# Substitutions in a minibinder against a DUF3244 domain-containing protein

The target was the DUF3244 domain-containing protein from Bacteroides eggerthii.

Target sequence: MADTRSSPAILITQDNNIIYIYTDSPIQNIKITVKDETGNLVYSEYITNIYNRYPIFINNAESGIYMINLTINYTFQYYGIFDINE

Starting binder sequence: MKEIFISITLEKLEHEKEDGVEVEGNSYAIRVKIDNIQMSIIIPKEPEAEEKARRVVNMIKDVAKELLSEEEFEKFSEKLDERLEKALEEN

Modelled complex:
């Protein structure tokens, strides 16, 4: 019998240089990357055991468009696009 | 009065070629902006995307409740629900 429990629901918020990752269920493993519009990596982190909300601080980011990519439990890919103003 | 933007759209996964992959279900791109605070997610194409979209909207309401007055929140919530239901009706 297949296990059909769904993956977590994810919401990404951005307030200036602070990005929050929200989830409605526990996440065992999450890989986070943030890239600028030319594809340069400006943030990378690997986290275990996120329960509810996790803050990311993007220091010294220039104004512009950024893409955040999340790999949850090595399998599920989510992403968001944000416009950071300094 | 805060500046509010709400967008919920369906995104279909385009085929690579025939025999490529046609993933059943709909993908949702949800974007909300309240003043300078942006909220977004692109929900991967999967059979449960509609359920996940509903869960995300609830999470957005939880965040928006912290940002808006009670009156602003009620209007926001009503409009957010309308946009979600419209997006769900399109497929």
């Amino acid at each position: 019998m297949a296990d059909t429990r769904s993956s977590p629901a994810i919401l990404i918020t951005q307030d200036n240089n602070i990005i929050y990752i929200y989830t409605d269920s526990p996440i065992q493993n999450i890989k986070i990357t943030v890239k600028d519009e030319t594809g340069n990596l400006v943030y990378s982190e690997y986290i275990t055991n996120i329960y509810n909300r996790y803050p990311i601080f993007i220091n010294n980011a220039e104004s512009g468009i950024y893409m955040i990519n999340l790999t949850i439990n090595y399998t599920f890919q989510y992403y968001g696009i944000f416009d950071i103003n300094e | 009065m805060k500046e509010i933007f709400i967008s919920i759209t369906l995104e279909k996964l385009e085929h690579e070629k025939e025999d490529g992959v046609e993933v059943e279900g709909n993908s949702y791109a949800i974007r909300v902006k309240i003043d300078n605070i942006q909220m977004s997610i692109i929900i991967p194409k999967e059979p449960e995307a509609e359920e996940k979209a509903r869960r995300v909207v609830n999470m957005i309401k939880d965040v928006a409740k912290e940002l808006l007055s009670e009156e602003e929140f009620e209007k926001f919530s009503e409009k957010l629900d309308e946009r979600l239901e419209k997006a769900l009706e399109e497929n």

All structures, and all gains, losses and neutral effects, were computed rather than measured.

## 1. I37T

The I37T substitution was predicted to help binding. In the binder's third strand, I37 had rested against target D15, whereas T37 only grazed target Q14 and D15. A small polar side chain may suit these polar neighbours better. Binder S40 also gained a hydrogen bond to the backbone of target I81. This variant became the working design.

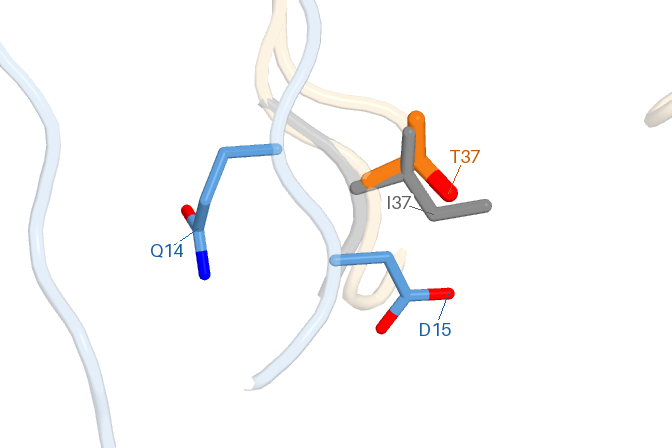
I37T, with the old side chain in gray, the new one in orange, and target Q14 and D15 in blue. In every panel, a dashed line is a polar contact in that particular model; the discussion ignores those that don't recur across predictions.

## 2. L13F, S40A and K52L

For L13F, S40A and K52L together, the predicted call was much worse. Binder loop residue L13 had made no lasting contact, but S40 had hydrogen-bonded to the backbone of target I12 and I81, and K52 to target S7 and Y78. The variant could not be placed reliably, leaving the cause unresolved, and was dropped.

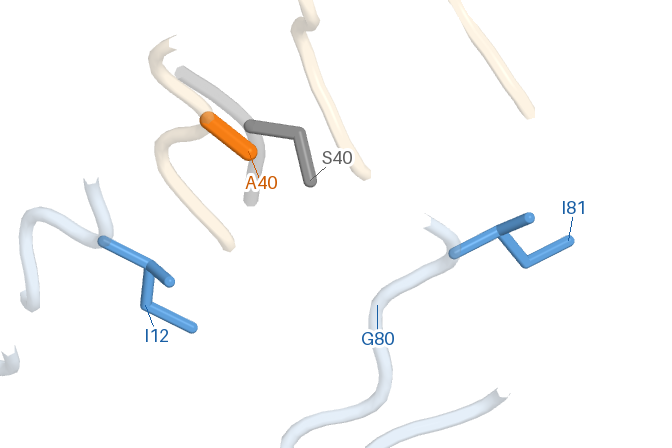
S40A with target I12, G80 and I81.

## 3. K52L

On this prediction, K52L alone would make binding much weaker. No dependable complex emerged, and the working design was unchanged. Leucine in the binder's first helix could not reproduce lysine's hydrogen bonds to target S7 and Y78, on which this particular design may have relied.

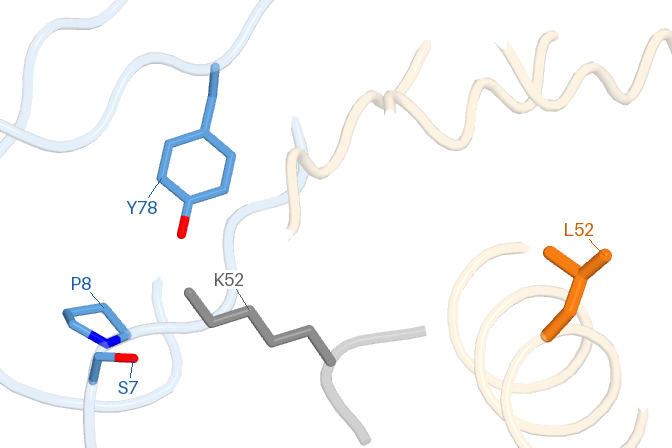
K52L, laid onto the earlier design's pose, with target S7, P8 and Y78.

## 4. M39F

The M39F substitution was predicted to hurt binding severely and was rejected. In the binder's third strand, M39 had lain against target L11 and T13. A rigid ring may not fit where flexible methionine did, although the modelled complex was too uncertain to show this.

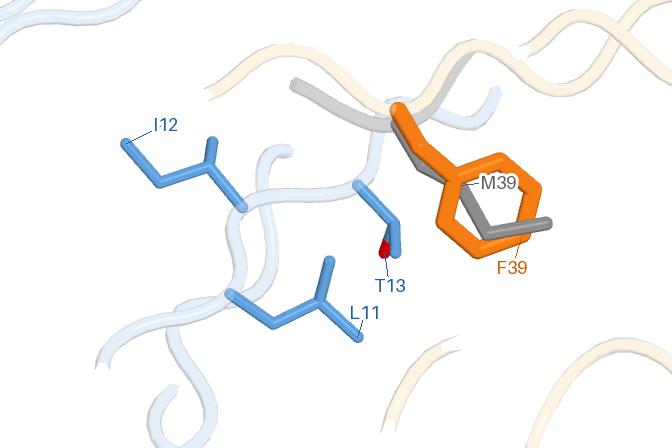
M39F with target L11, I12 and T13.

## 5. Q38L and I60F

Q38L with I60F drew a computed call of much worse. Binder Q38 had paired backbones with target Q14 and made further hydrogen bonds to Q14 and the D83 backbone, while binder I60, in the first helix, had contacted target L11. Lost polar bonds or added bulk could have been responsible, but no trustworthy structure resulted. Neither substitution was kept.

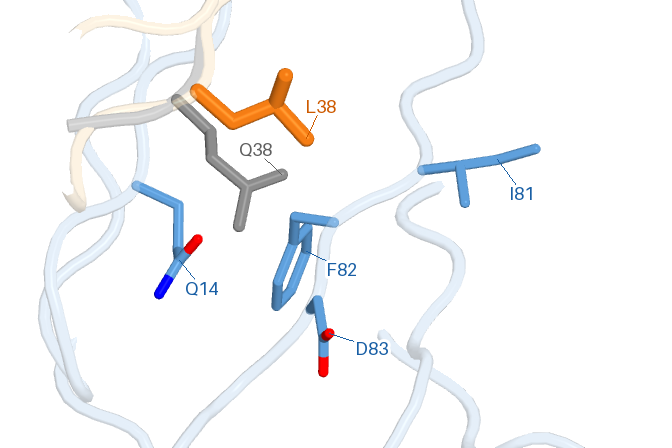
Q38L, laid onto the earlier design's pose, with target Q14, I81, F82 and D83.

## 6. L13F and H15P

On this prediction, L13F with H15P would make binding stronger. Neither binder loop position had held a lasting contact before. Now F13 lay against target M67 and Y79, and P15 against Y79. Covering this nonpolar patch plausibly extended the interface, though the two contributions were not separated. Both entered the working design.

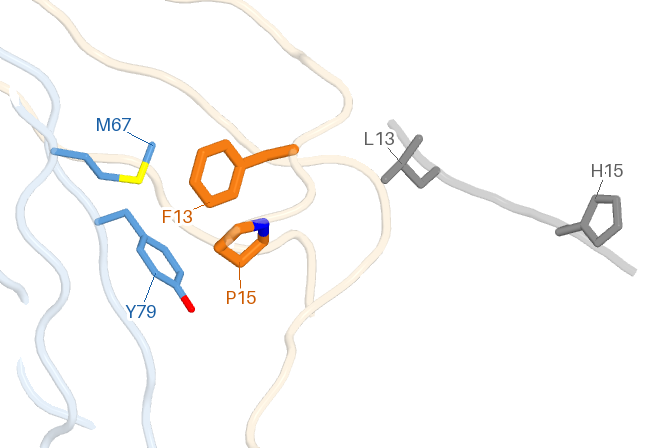
L13F and H15P, with the old binder laid onto the new pose, beside target M67 and Y79.

## 7. I42M and V63L

The I42M and V63L substitutions were predicted to hurt binding and were discarded. In the binder's third strand, M42 kept the backbone pairing and packing with target Y79 but lost isoleucine's contact with target I81. Binder L63 met target Y22, as valine had. The lost contact, and isoleucine's greater preference for strands, suggested position 42 without isolating it.

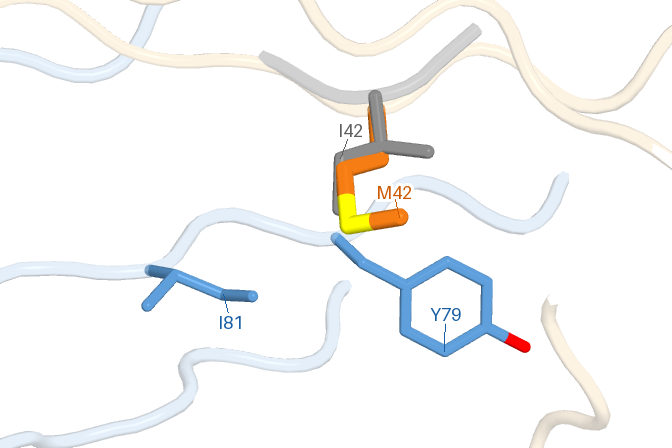
I42M with target Y79 and I81.

## 8. I60P

For I60P, the predicted call was much worse. Binder I60 had contacted target L11, but the variant had no reliable binding position and was dropped. Proline lacks the backbone amide hydrogen that a helix uses, so it probably disrupted the first helix.

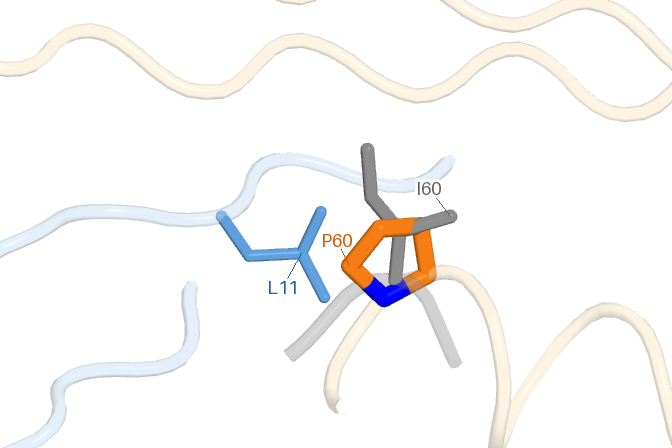
I60P with target L11.

## 9. I60A

On this prediction, I60A would leave binding about the same. Binder A60 only brushed target L11, while binder V63 gained contact with target T13. A large side chain thus seemed dispensable here, supporting a backbone explanation for the proline result. The working design retained I60.

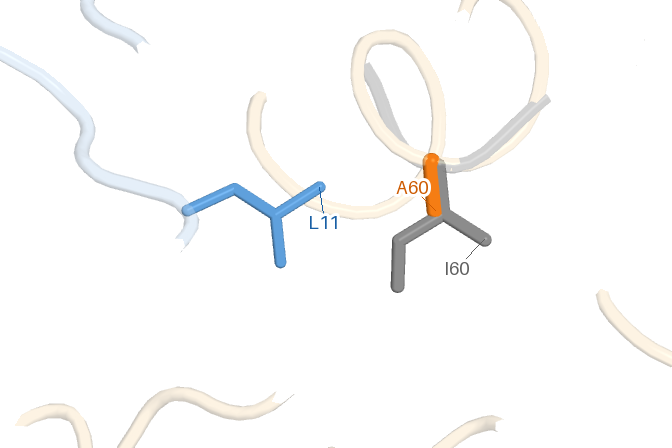
I60A with target L11.

## 10. E16I

The E16I substitution was predicted to be roughly neutral for binding and was not adopted. Binder loop residue E16 had skimmed target K35, whereas I16 leaned on target Y79. Binder F13 and P15 already contacted that tyrosine, so more nonpolar cover may have added little.

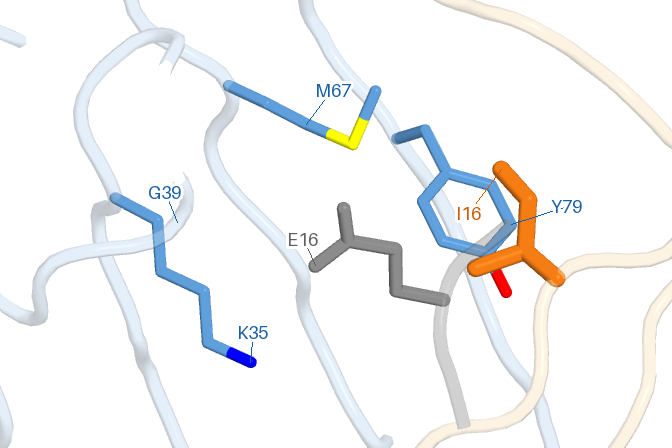
E16I with target K35, G39, M67 and Y79.

## 11. E48G, K52L and E78K

For E48G, K52L and E78K together, the computed call was better, and all three were carried forward. Binder L52 exchanged lysine's hydrogen bonds for packing against target A9 and Y78. Binder loop residue G48 gave up glutamate's contact with target S6, while position 78, in the binder's second helix, had no lasting contact either way.

K52L alone had been strongly unfavorable, so its effect depended on context. Glycine may have let the loop accommodate leucine, or the added F13 and P15 contacts may have made lysine's bonds dispensable.

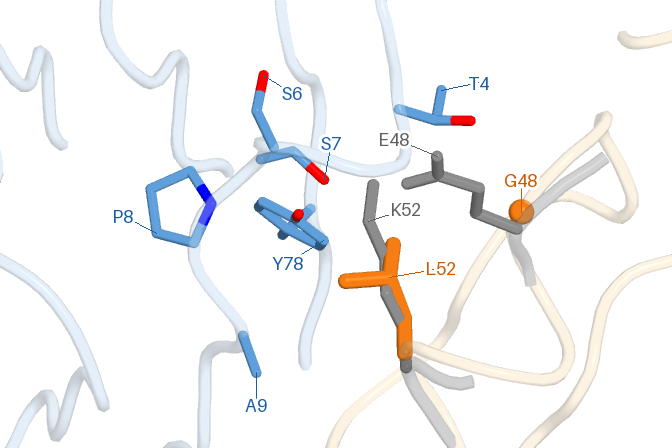
K52L and E48G with target T4, S6, S7, P8, A9 and Y78.

## 12. E16Y and N36I

On this prediction, the loop substitutions E16Y and N36I would make binding much weaker. Unlike glutamate, binder Y16 contacted target M67, N69 and Y79 and hydrogen-bonded to N69. Binder position 36 still only grazed target Q14 and D15. Although binder L52 gained target S7, binder F13, P15 and Q38 lost their packing with target M67, Y79 and F82, respectively. Tyrosine may have displaced more useful contacts. The variant was rejected.

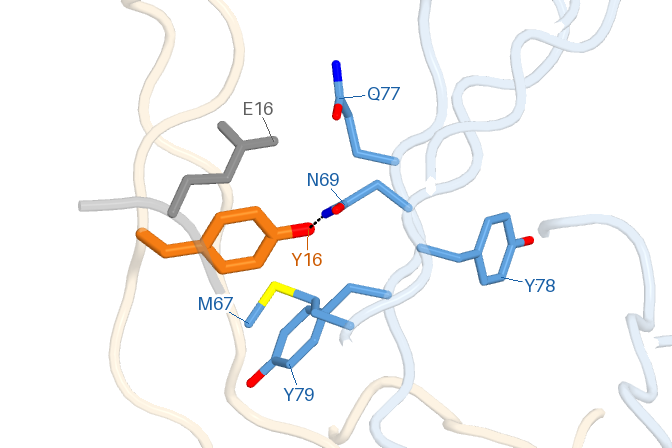
E16Y with target M67, N69, Q77, Y78 and Y79.

## 13. S40A and K79E

The S40A and K79E substitutions were predicted to hurt binding and were not kept. Binder A40 preserved backbone pairing with target I12 and contact with F82 but, lacking a hydroxyl, lost the hydrogen bond to the target I81 backbone. This seemed the likelier cause, since binder position 79 had no lasting contact, though its charge reversal could also have mattered.

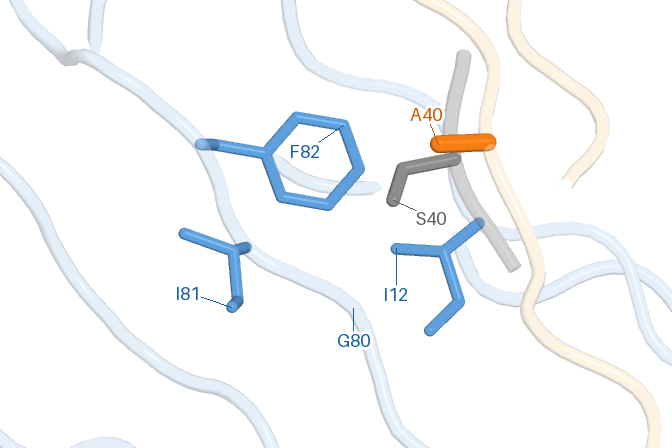
S40A with target I12, G80, I81 and F82.

## 14. N36H, Q38Y and G48S

N36H, Q38Y and G48S drew a predicted call of much worse, with no credible complex, and were discarded. Binder loop residues N36 and G48 had made little or no contact, whereas Q38 had engaged target Q14, F82 and D83. Losing glutamine's amide was one possible cause, and altered loop geometry another.

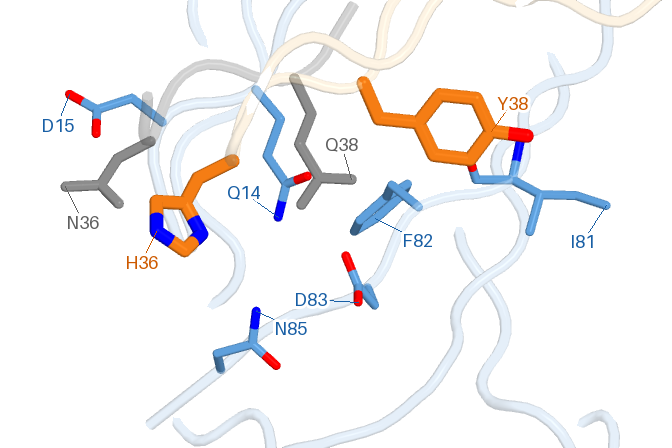
Q38Y and N36H with target Q14, D15, I81, F82, D83 and N85.

## 15. V21E and E46L

On this prediction, V21E with E46L would make binding stronger. Neither binder loop position had held a lasting contact, and E21 still made none, but L46 settled against target T4. Binder T37 gained a hydrogen bond to target D15, and binder I43 and P44 replaced I41 against target Y78. Leucine may have helped secure the target's N-terminal segment, although it was not tested alone. Both substitutions joined the working design.

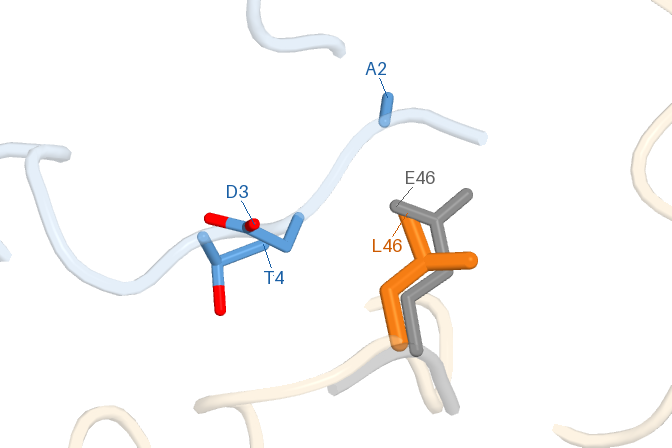
E46L with target A2, D3 and T4.

## 16. D19L

The D19L substitution was predicted to be about neutral for binding. Binder loop residue L19 kept aspartate's packing with target K35 and M67 but lost the K35 salt bridge and a backbone hydrogen bond to target N69. Binder I41 regained target Y78. That may have compensated, or the polar contacts may have been worth little. D19 was retained.

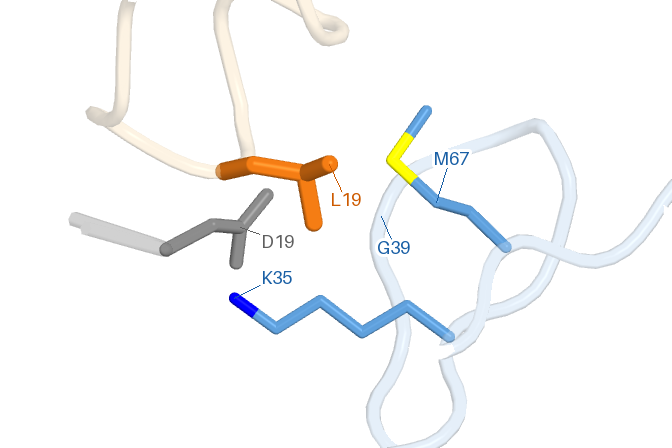
D19L, with the old binder laid onto the new pose, beside target K35, G39 and M67.

## 17. F13H, E21D and L52F

For F13H, E21D and L52F, the computed call was worse. Binder H13 lost target M67 and scarcely reached Y79, while binder F52 traded target S7 for I10, and position 21 remained unengaged. Binder P15 and I43 lost target Y79 and Y78, respectively. The more polar histidine may have covered the nonpolar patch poorly, though extra bulk at 52 could have contributed. The variant was dropped.

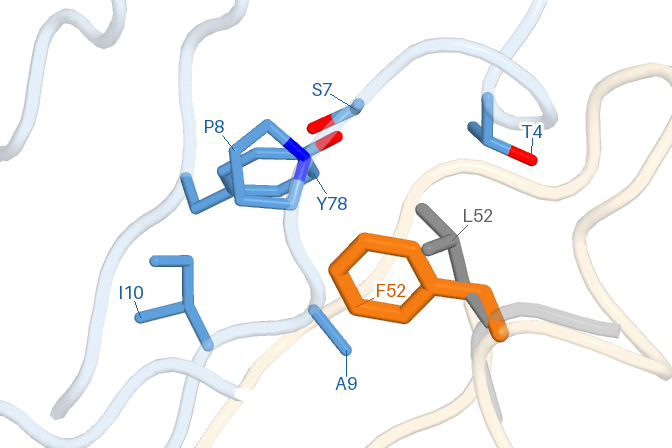
L52F with target T4, S7, P8, A9, I10 and Y78.

## 18. P15V, G20Y and I42Q

On this prediction, P15V, G20Y and I42Q would make binding weaker. Binder V15 lost target Y79, and binder Y20 lost glycine's faint contacts. Binder Q42 kept its backbone pairing but no longer packed against target Y79 or I81. Binder F13 also lost target M67, and binder I41 replaced I43 at target Y78. Reduced nonpolar cover around target Y79 was a plausible cause. None was kept.

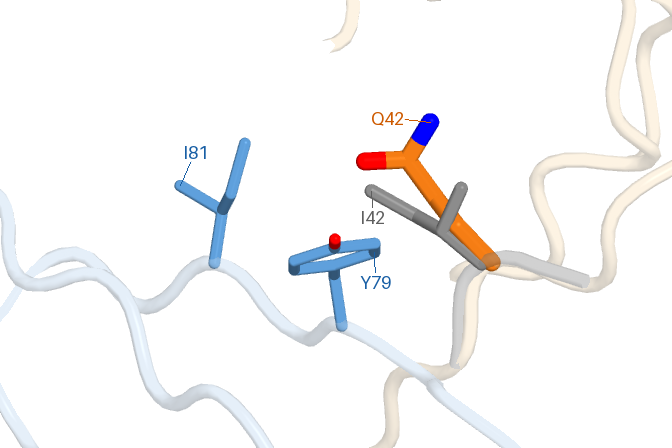
I42Q with target Y79 and I81.

## 19. E18D, Q38Y and I60E

The E18D, Q38Y and I60E substitutions were predicted to hurt binding greatly and were rejected. Binder D18 preserved the loop's salt bridge to target K35. Binder Y38 kept backbone pairing with target Q14 and packing with F82, but lost the other hydrogen bonds to target Q14 and D83, and binder T37 lost its bond to target D15. Binder E60 still met target L11, placing a charge against a nonpolar side chain. Either the lost bonds or that mismatch could have driven the decline.

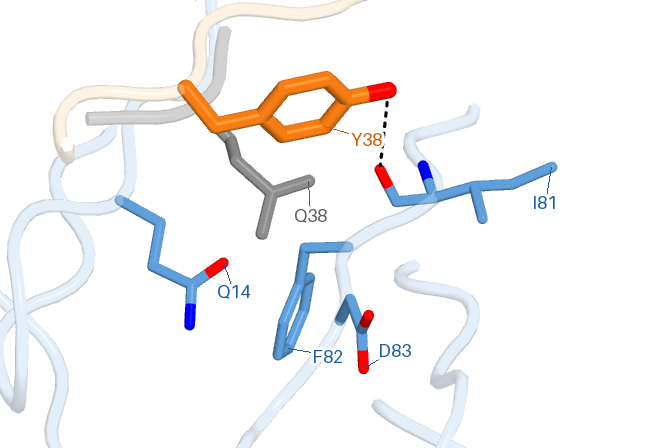
Q38Y with target Q14, I81, F82 and D83.

## The final design and what the predictions favor

Variant 15 was the best overall, carrying L13F, H15P, V21E, I37T, E46L, E48G, K52L and E78K. It was predicted to bind far better than the starting design, with a confidently modelled interface.

Final binder sequence: MKEIFISITLEKFEPEKEDGEEVEGNSYAIRVKIDNTQMSIIIPKLPGAEELARRVVNMIKDVAKELLSEEEFEKFSKKLDERLEKALEEN

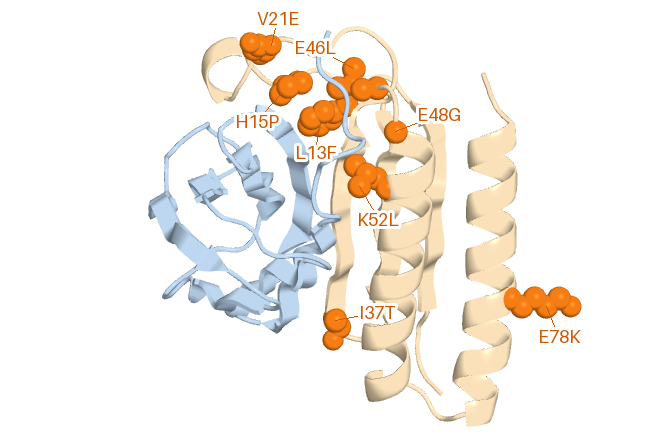
The final complex, with the target pale blue, the binder pale orange and side chains differing from the start as orange spheres.

The predictions favored a binder strand whose positions 38, 40 and 42 paired backbones with target Q14, I12 and Y79. Its preferred side chains were hydrogen-bonding T37, Q38 and S40, flexible nonpolar M39 and branched I42. Beside it, binder F13 and P15 covered the target's M67 and Y79 patch, while binder L46 and backbone hydrogen bonds from P47 and A49 held target T4.

In the binder's first helix, leucine at 52 was favored only alongside other substitutions. Binder M59 lay across target A9, I10, L11, Y22 and T23, and binder R55 formed a salt bridge with target D24, though neither was varied. Binder position 60 tolerated alanine, and 19 tolerated leucine.

The predictions argued against proline at binder position 60 and phenylalanine at 39. Less directly, through combined substitutions, they disfavored replacing binder Q38, S40 or I42, and weakening or crowding the loop contacts around target Y79.